The starting design is a 63-residue minibinder directed at a DUF6705 family protein from Chitinophaga. All structures and binding outcomes described here are computed predictions, not measurements.

Target sequence: MKTIFFLAFMLLSNLAFAQKRVAAPELAPFAGTWEYTENNQTFRIELKLGTLAMSGVTVDVLEGRLIYSANKKVVQNTLDSPKPNITNGILADKSTSVNKVQFFFHDAVKGKNGDGFLEFVPGTNDKLLWTLNNREIVSSGETVDYGFSVPVKATLRKLK

Starting binder sequence: MSEEVEEAIRKLEGYGGKVPVEAEVHWIFYRRVKNYLTPEELEKVARVVYKVLKEALEELEAQ

The two are predicted to dock like this:
Amino acid sequence: MKTIFFLAFMLLSNLAFAQKRVAAPELAPFAGTWEYTENNQTFRIELKLGTLAMSGVTVDVLEGRLIYSANKKVVQNTLDSPKPNITNGILADKSTSVNKVQFFFHDAVKGKNGDGFLEFVPGTNDKLLWTLNNREIVSSGETVDYGFSVPVKATLRKLK
Amino acid sequence: MSEEVEEAIRKLEGYGGKVPVEAEVHWIFYRRVKNYLTPEELEKVARVVYKVLKEALEELEAQ
């Protein structure tokens, strides 16, 4: 019976294809729940360590979801979404510290994308500065994006 | 395929916030891993990434 040998061969073949991991241990301090509460706003992001995999290569990433409320109304809530709307793209460029990461953001309310940074407030491990940048399509010198449905800048505090 | 991926990324950057998140995640994955891969590993990753980027470009250019 060749069935057992076939299964063993398939298992060995799968192991050979999953050979390379690009680790990012510097992402771990960013994991957790972070919240800004001021001015009748609650902006909470939940960041988790994850991986992406393609063609036998995996990379450690930071994935995130959020809830934002203003004036007692929920503006955006992706906490139960099957896909994160915050994804760490690259570790901060060679010109930035390990205390700062770039991320990509999908604004589910406005249907647009942006990028930004998460950066620890210097000397802390419990305060995280959230910033968003517009990525404008420049046409005749005009921008077409007029902001996001969430804060473009906020200092978040780690919950517990 | 790496040259084609880099060209596709440059074209997508011109679309700014209209670029689908999946496409951006794929090009960032590629740029994050490419310097850690052998040429054979890179070609396999680049083929997968390029497919996603090409589809995104075609959709954006059809608008």

The binder sits on the target mainly through its second helix. There, Phe29 lies against target Leu52, Ala53, Met54, Val57 and Val59, Ile28 meets target Gly89, Ile90 and Phe104, and Glu24 forms a salt bridge with target Arg135. The loop before this helix hydrogen-bonds to target Asn113, and the loop after it reaches target Lys20 and Val22. The third helix runs past target Met54, Ser55 and Val57. Each candidate is made from and compared with the best design so far, called the baseline.

## Candidate 1

Serine in place of Val21, tryptophan in place of Glu24 and tyrosine in place of Val45 are together predicted to reduce affinity relative to the baseline. In the baseline, Val21 rests on target His106 and Asn113, Glu24 pairs with target Arg135, and Val45 touches target Val57. Tryptophan cannot form the salt bridge, but the candidate has no reliable pose and the three effects cannot be separated.

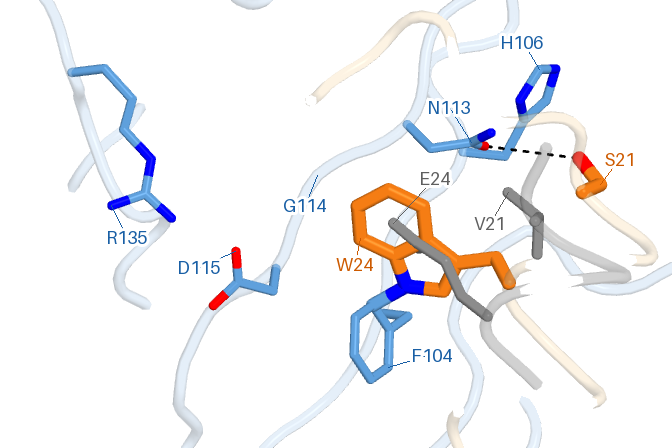
Tryptophan in place of Glu24 and serine in place of Val21 near target Phe104, His106 and Arg135, with old side chains gray, new ones orange and target residues blue. Here and below, any dashes link polar atoms that lie close in one sampled model; the text counts only contacts that most of the models share.

## Candidate 2

With leucine in place of Lys18, asparagine in place of Pro20 and aspartate in place of Glu24, predicted binding is impaired. Of the original loop residues, Lys18 lies against target Ile137 and Pro20 grazes target Asn113. Losing proline may loosen the loop, and aspartate offers its charge on a shorter side chain, although the new contacts are too uncertain to confirm either explanation.

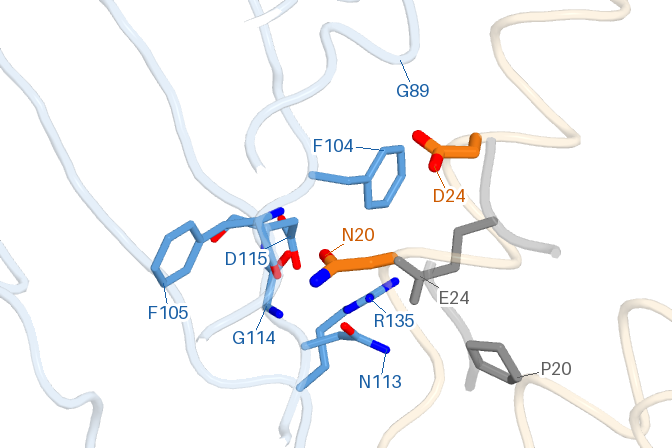
Aspartate in place of Glu24 and asparagine in place of Pro20, overlaid on the earlier pose near target Phe104, Asn113 and Arg135.

## Candidate 3

With alanine in place of Val25, modelled binding roughly parallels the baseline. This second-helix position trades a light touch on target Leu52 and Thr87 for one on target Asn88. Elsewhere, binder Val49 gains target Met54 and binder Leu37 loses target Lys20. The valine appears to contribute little, and the baseline stays as it is.

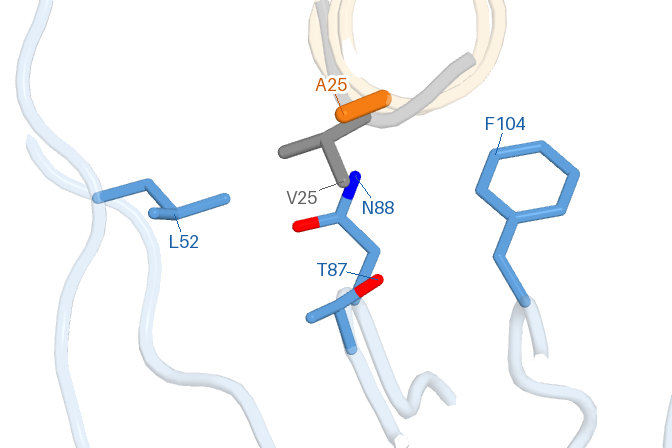
Alanine in place of Val25, beside target Leu52, Thr87 and Asn88.

## Candidate 4

Combining arginine in place of Glu24, methionine in place of Arg32 and methionine in place of Glu41 makes predicted binding much weaker. In the baseline, the two glutamates pair with target Arg135 and Lys20, while Arg32 hydrogen-bonds to the backbone of target Ala23. No dependable pose emerges. Removing both acids and placing a positive charge near target Arg135 plausibly spoils the charge match.

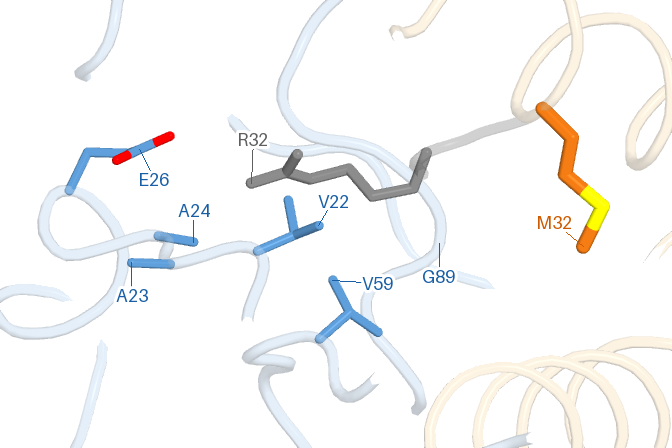
Methionine in place of Arg32, overlaid on the earlier pose near target Ala23 and Val59.

## Candidate 5

Computed binding with leucine in place of Arg32, aspartate in place of Glu41 and leucine in place of Val49 worsens. Leucine lacks the hydrogen-bonding group that Arg32 offers target Ala23, and aspartate may reach target Lys20 less easily. Binder Val49 only brushes target Met54 beforehand. The candidate's placement is uncertain, so no single substitution can be blamed.

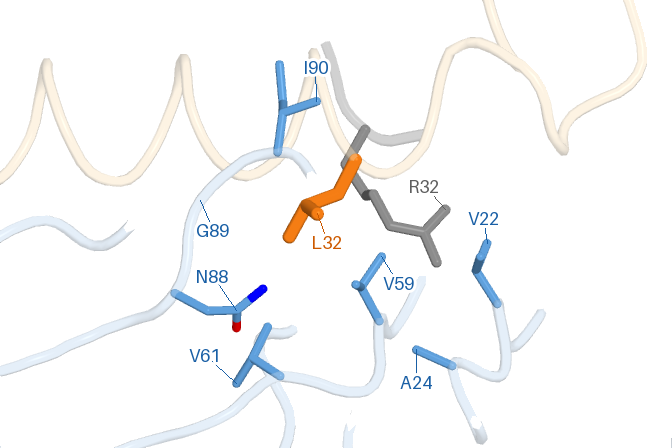
Leucine in place of Arg32, near target Val22, Val59 and Ile90.

## Candidate 6

With tyrosine in place of Val45 as the only substitution, the binder is expected to bind more weakly. The valine sits on the third helix against target Val57, whereas the tyrosine variant has no well-defined position on the target. A large aromatic ring probably fits poorly here, which may also contribute to the result for candidate 1.

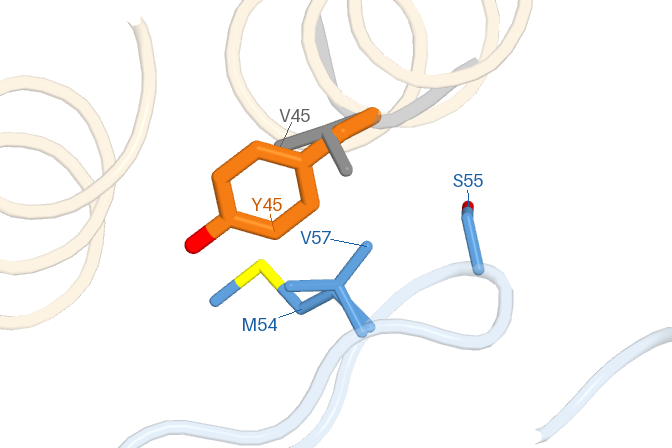
Tyrosine in place of Val45, overlaid on the earlier pose near target Met54, Ser55 and Val57.

## Candidate 7

Isoleucine in place of Val19, lysine in place of Arg32 and lysine in place of Glu41 are predicted to lower affinity. Binder Val19 bonds to target Asn113 through its backbone, which isoleucine could also do. Lysine at 32 has fewer hydrogen-bonding options than arginine, and lysine at 41 may repel target Lys20. Without a trustworthy pose, these remain inferences.

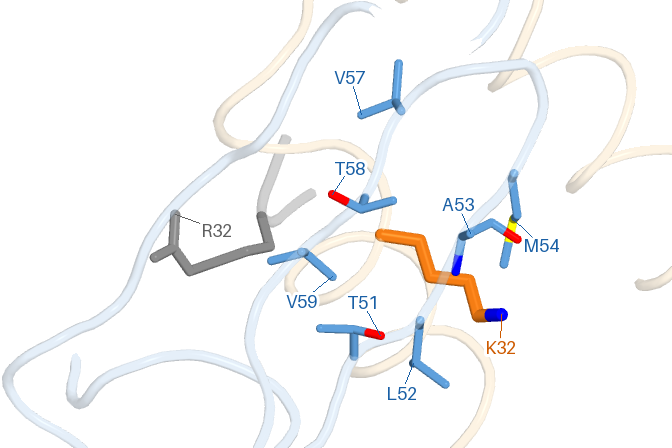
Lysine in place of Arg32, overlaid on the earlier pose with target Leu52, Val57 and Val59.

## Candidate 8

With glutamate in place of Tyr36, predicted binding is greatly improved. This loop residue keeps both its backbone hydrogen bond to target Lys20 and its contact with target Val22. Binder Val49 gains target Met54, while binder Val33 loses target Val57. These small shifts do not explain so large a gain, although a negative charge near target Lys20 may be favorable. This candidate becomes the baseline.

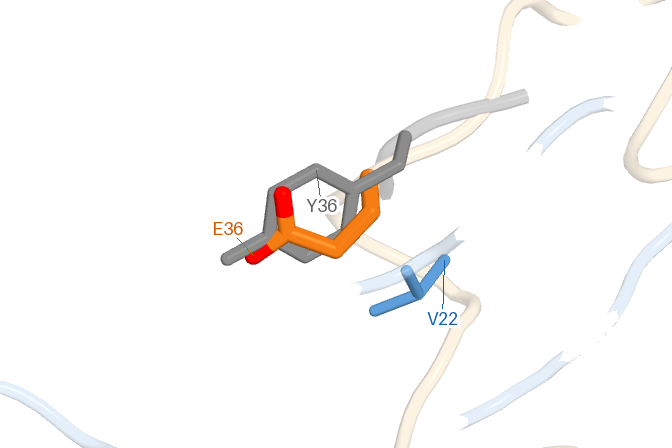
Glutamate in place of Tyr36, beside target Val22.

## Candidate 9

With isoleucine in place of Glu24, methionine in place of Glu41 and leucine in place of Val48, modelled binding falls far below the baseline. The nonpolar replacements cannot keep the salt bridges to target Arg135 and Lys20, and leucine adds bulk where Val48 meets target Met54. Lost charge pairing is a possible cause, but the new interface is unresolved.

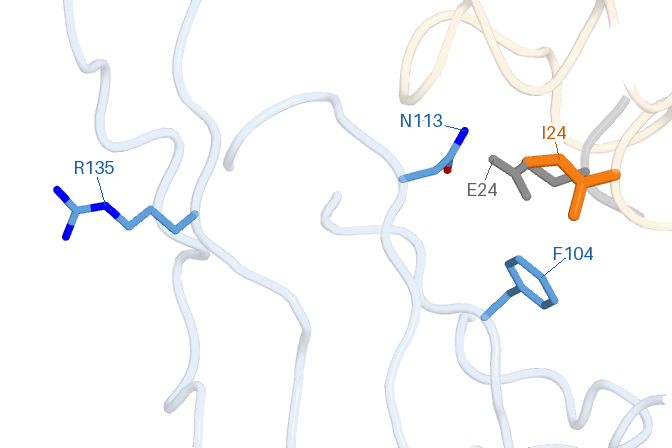
Isoleucine in place of Glu24, near target Phe104, Asn113 and Arg135.

## Candidate 10

Valine in place of Arg31 makes predicted binding much weaker. The arginine only skims target Ile90, and the valine has no consistent partner. The losses extend further: binder Gly17 gives up its backbone hydrogen bond with target Asn113, and binder Val21 and Ile28 lose target Phe104 and Gly89, respectively. Valine favors helices less than arginine does, so it may alter how the second helix seats.

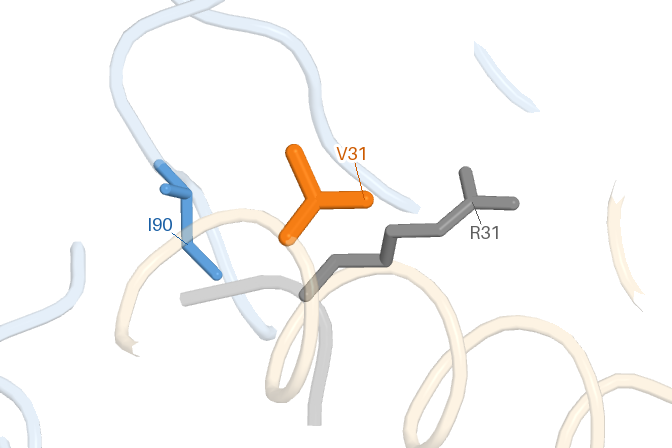
Valine in place of Arg31, near target Ile90.

## Candidate 11

Computed binding with leucine in place of Lys44 holds about level. In the current baseline, this third-helix lysine makes only marginal contact with target Ser55. Leucine forms a backbone hydrogen bond to that serine, and binder Ile28 gains target Thr87. A backbone bond needs no particular side chain, which may explain the tolerance. The substitution is not carried forward.

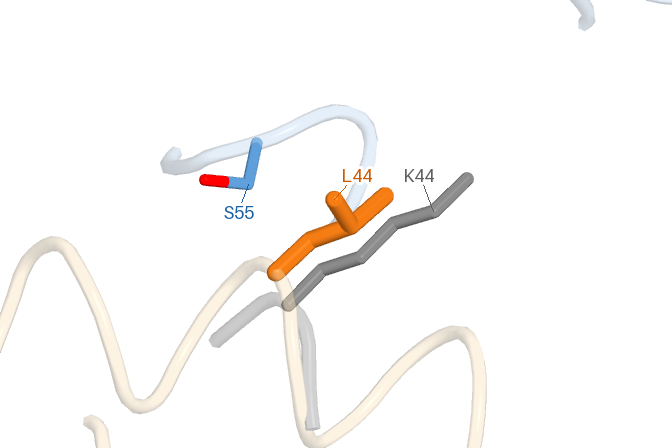
Leucine in place of Lys44, beside target Ser55.

## Candidate 12

With tyrosine in place of Lys18, glutamine in place of Glu41 and proline in place of Val48, the binder is expected to bind more strongly. Lys18 has no stable contact in the baseline, whereas Tyr18 lies against target Lys112 and Ile137, whose aliphatic portions suit an aromatic ring. Gln41 gives up the salt bridge to target Lys20, and Pro48 retains the contact with target Met54.

Elsewhere, binder Val33 gains target Val57 and Val59, and binder Lys44 bonds to target Ser55. Binder Glu36 loses its hydrogen bond to target Lys20, and binder Val49 loses its packing against target Met54. The tyrosine is a plausible contributor, but no candidate isolates it. All three substitutions enter the baseline.

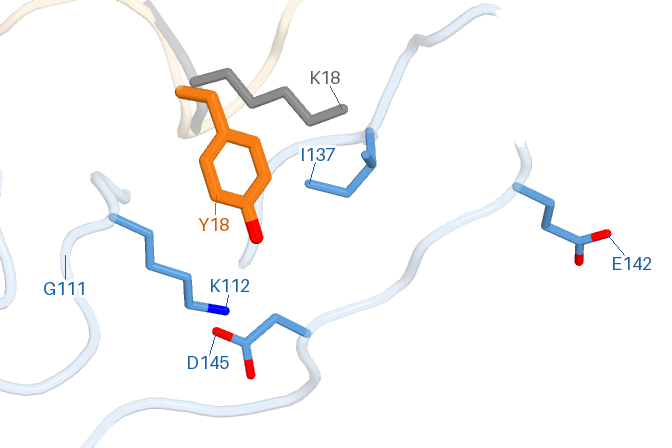
Tyrosine in place of Lys18, near target Lys112 and Ile137.

## Candidate 13

Tyrosine in place of Val19, lysine in place of Arg31 and arginine in place of Lys44 are predicted to reduce affinity sharply. In the baseline, Val19 and Lys44 make backbone hydrogen bonds to target Asn113 and Ser55, and Arg31 now rests on target Ile90. The candidate cannot be placed reliably. Because charge is conserved, side-chain size or shape is the likelier cause.

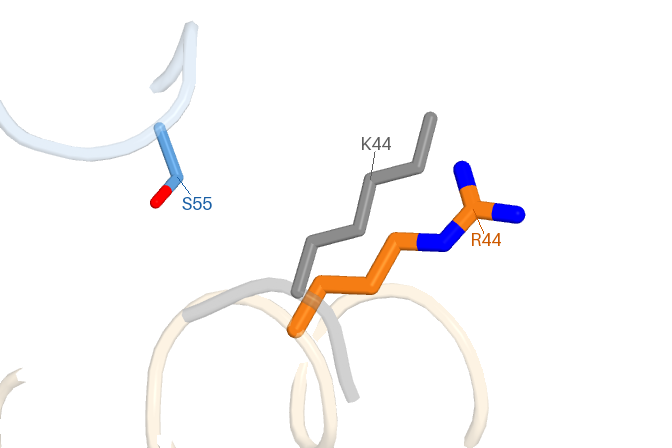
Arginine in place of Lys44, overlaid on the earlier pose beside target Ser55.

## Candidate 14

With isoleucine in place of Val25, predicted binding is essentially unchanged. The larger side chain keeps target Leu52 and adds target Thr87 and Phe104, while binder Gly17 gains a backbone hydrogen bond to target Glu136. However, binder Arg31 and Val33 lose target Ile90 and Val59, respectively. Together with candidate 3, this suggests that position 25 tolerates modest changes in size. The baseline keeps valine.

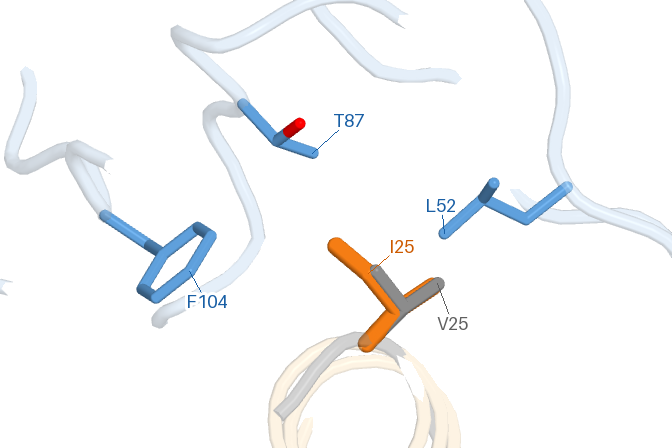
Isoleucine in place of Val25, beside target Leu52, Thr87 and Phe104.

## Candidate 15

With aspartate in place of Glu24, isoleucine in place of Phe29 and asparagine in place of Arg31, modelled binding underperforms the baseline by a wide margin. Asp24 keeps target Phe104 and the Arg135 salt bridge and adds a hydrogen bond to target Asn113, and Asn31 still meets target Ile90. Ile29, however, misses target Ala53 and Val57, and binder Val25, Arg32 and Val33 also lose contacts. Poorer coverage of the hydrophobic patch may matter, although the other substitutions could share responsibility.

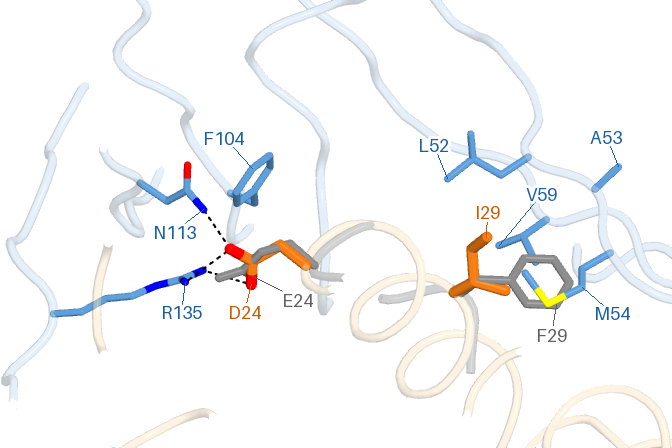
Isoleucine in place of Phe29 and aspartate in place of Glu24, near target Leu52, Met54, Val59, Phe104 and Arg135.

## Candidate 16

Combining tryptophan in place of both Ile28 and Val33 with asparagine in place of Val45 makes predicted binding far weaker. In the baseline, Ile28 fits against target Gly89 and Phe104, Val33 against target Val22, Val57 and Val59, and Val45 against target Val57. No clear pose results. The bulky rings may crowd this surface, and asparagine is a poor chemical match for it.

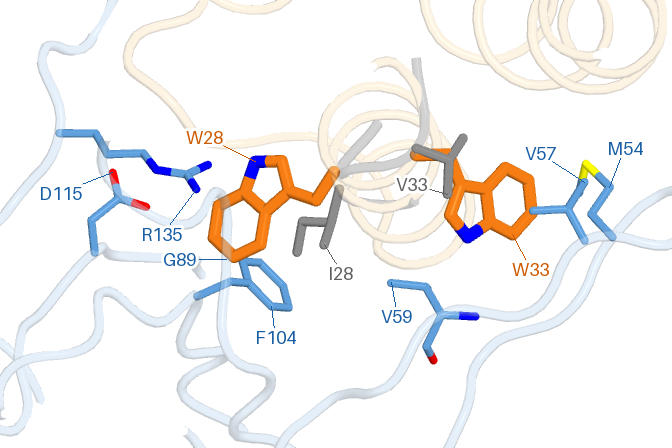
Tryptophan in place of Ile28 and Val33, overlaid on the earlier pose near target Val57, Val59, Gly89 and Phe104.

## Candidate 17

Computed binding with glutamate in place of Ile28, leucine in place of Gln41 and threonine in place of Val49 worsens markedly. Gln41 and Val49 make only glancing contact with target Lys20 and Met54, whereas Ile28 sits against target Gly89 and Phe104. Burying a charge there is probably costly, but the pose is uncertain and the substitution is not tested alone.

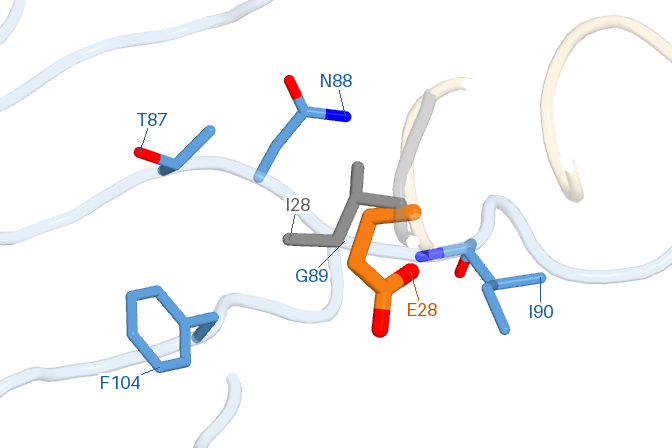
Glutamate in place of Ile28, overlaid on the earlier pose near target Gly89, Ile90 and Phe104.

## Final design and target preferences

Candidate 12 is the best design overall and is predicted to bind far better than the start. It carries tyrosine in place of Lys18, glutamate in place of Tyr36, glutamine in place of Glu41 and proline in place of Val48.

Final binder sequence: MSEEVEEAIRKLEGYGGYVPVEAEVHWIFYRRVKNELTPEQLEKVARPVYKVLKEALEELEAQ

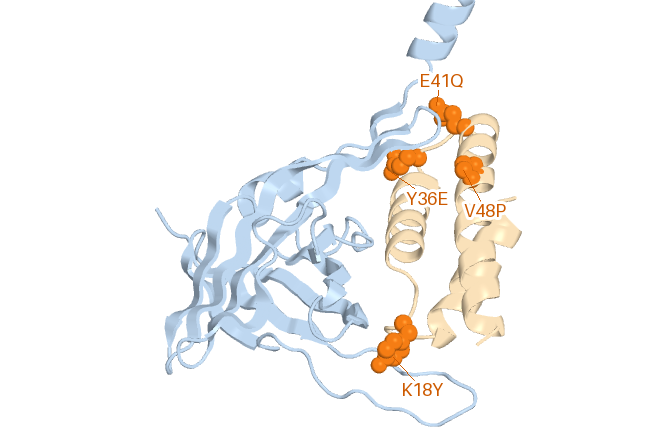
The final complex, with the target pale blue, the binder pale orange and side chains that differ from the start as orange spheres.

The predictions favor a closely fitted hydrophobic face against the target's strands. Aromatic Phe29 of the binder covers the patch around target Met54 and Val57, supported by aliphatic side chains at binder positions 28, 33 and 45. Around this core, they favor binder Glu24 paired with target Arg135, binder Arg31 beside target Ile90, and binder Arg32 bonded to the target backbone, at Asp60 in the final design. Much of this evidence comes from combined substitutions.

The clearest single predicted gain comes from glutamate at binder position 36, near target Lys20 and Val22. In the other binding loop, the backbones of Gly17 and Val19 hold target Asn113, and Tyr18 is favored in combination with Gln41 and Pro48. Binder position 25 accepts alanine, valine or isoleucine, position 44 accepts lysine or leucine, and the salt bridge at position 41 is dispensable in the final combination.

On the binder, the predictions argue directly against tyrosine at 45 and valine at 31, despite the latter position's light contact. They also disfavor the combinations that replace Glu24 or Arg32, shrink Phe29, or bring bulky or charged side chains into the hydrophobic face.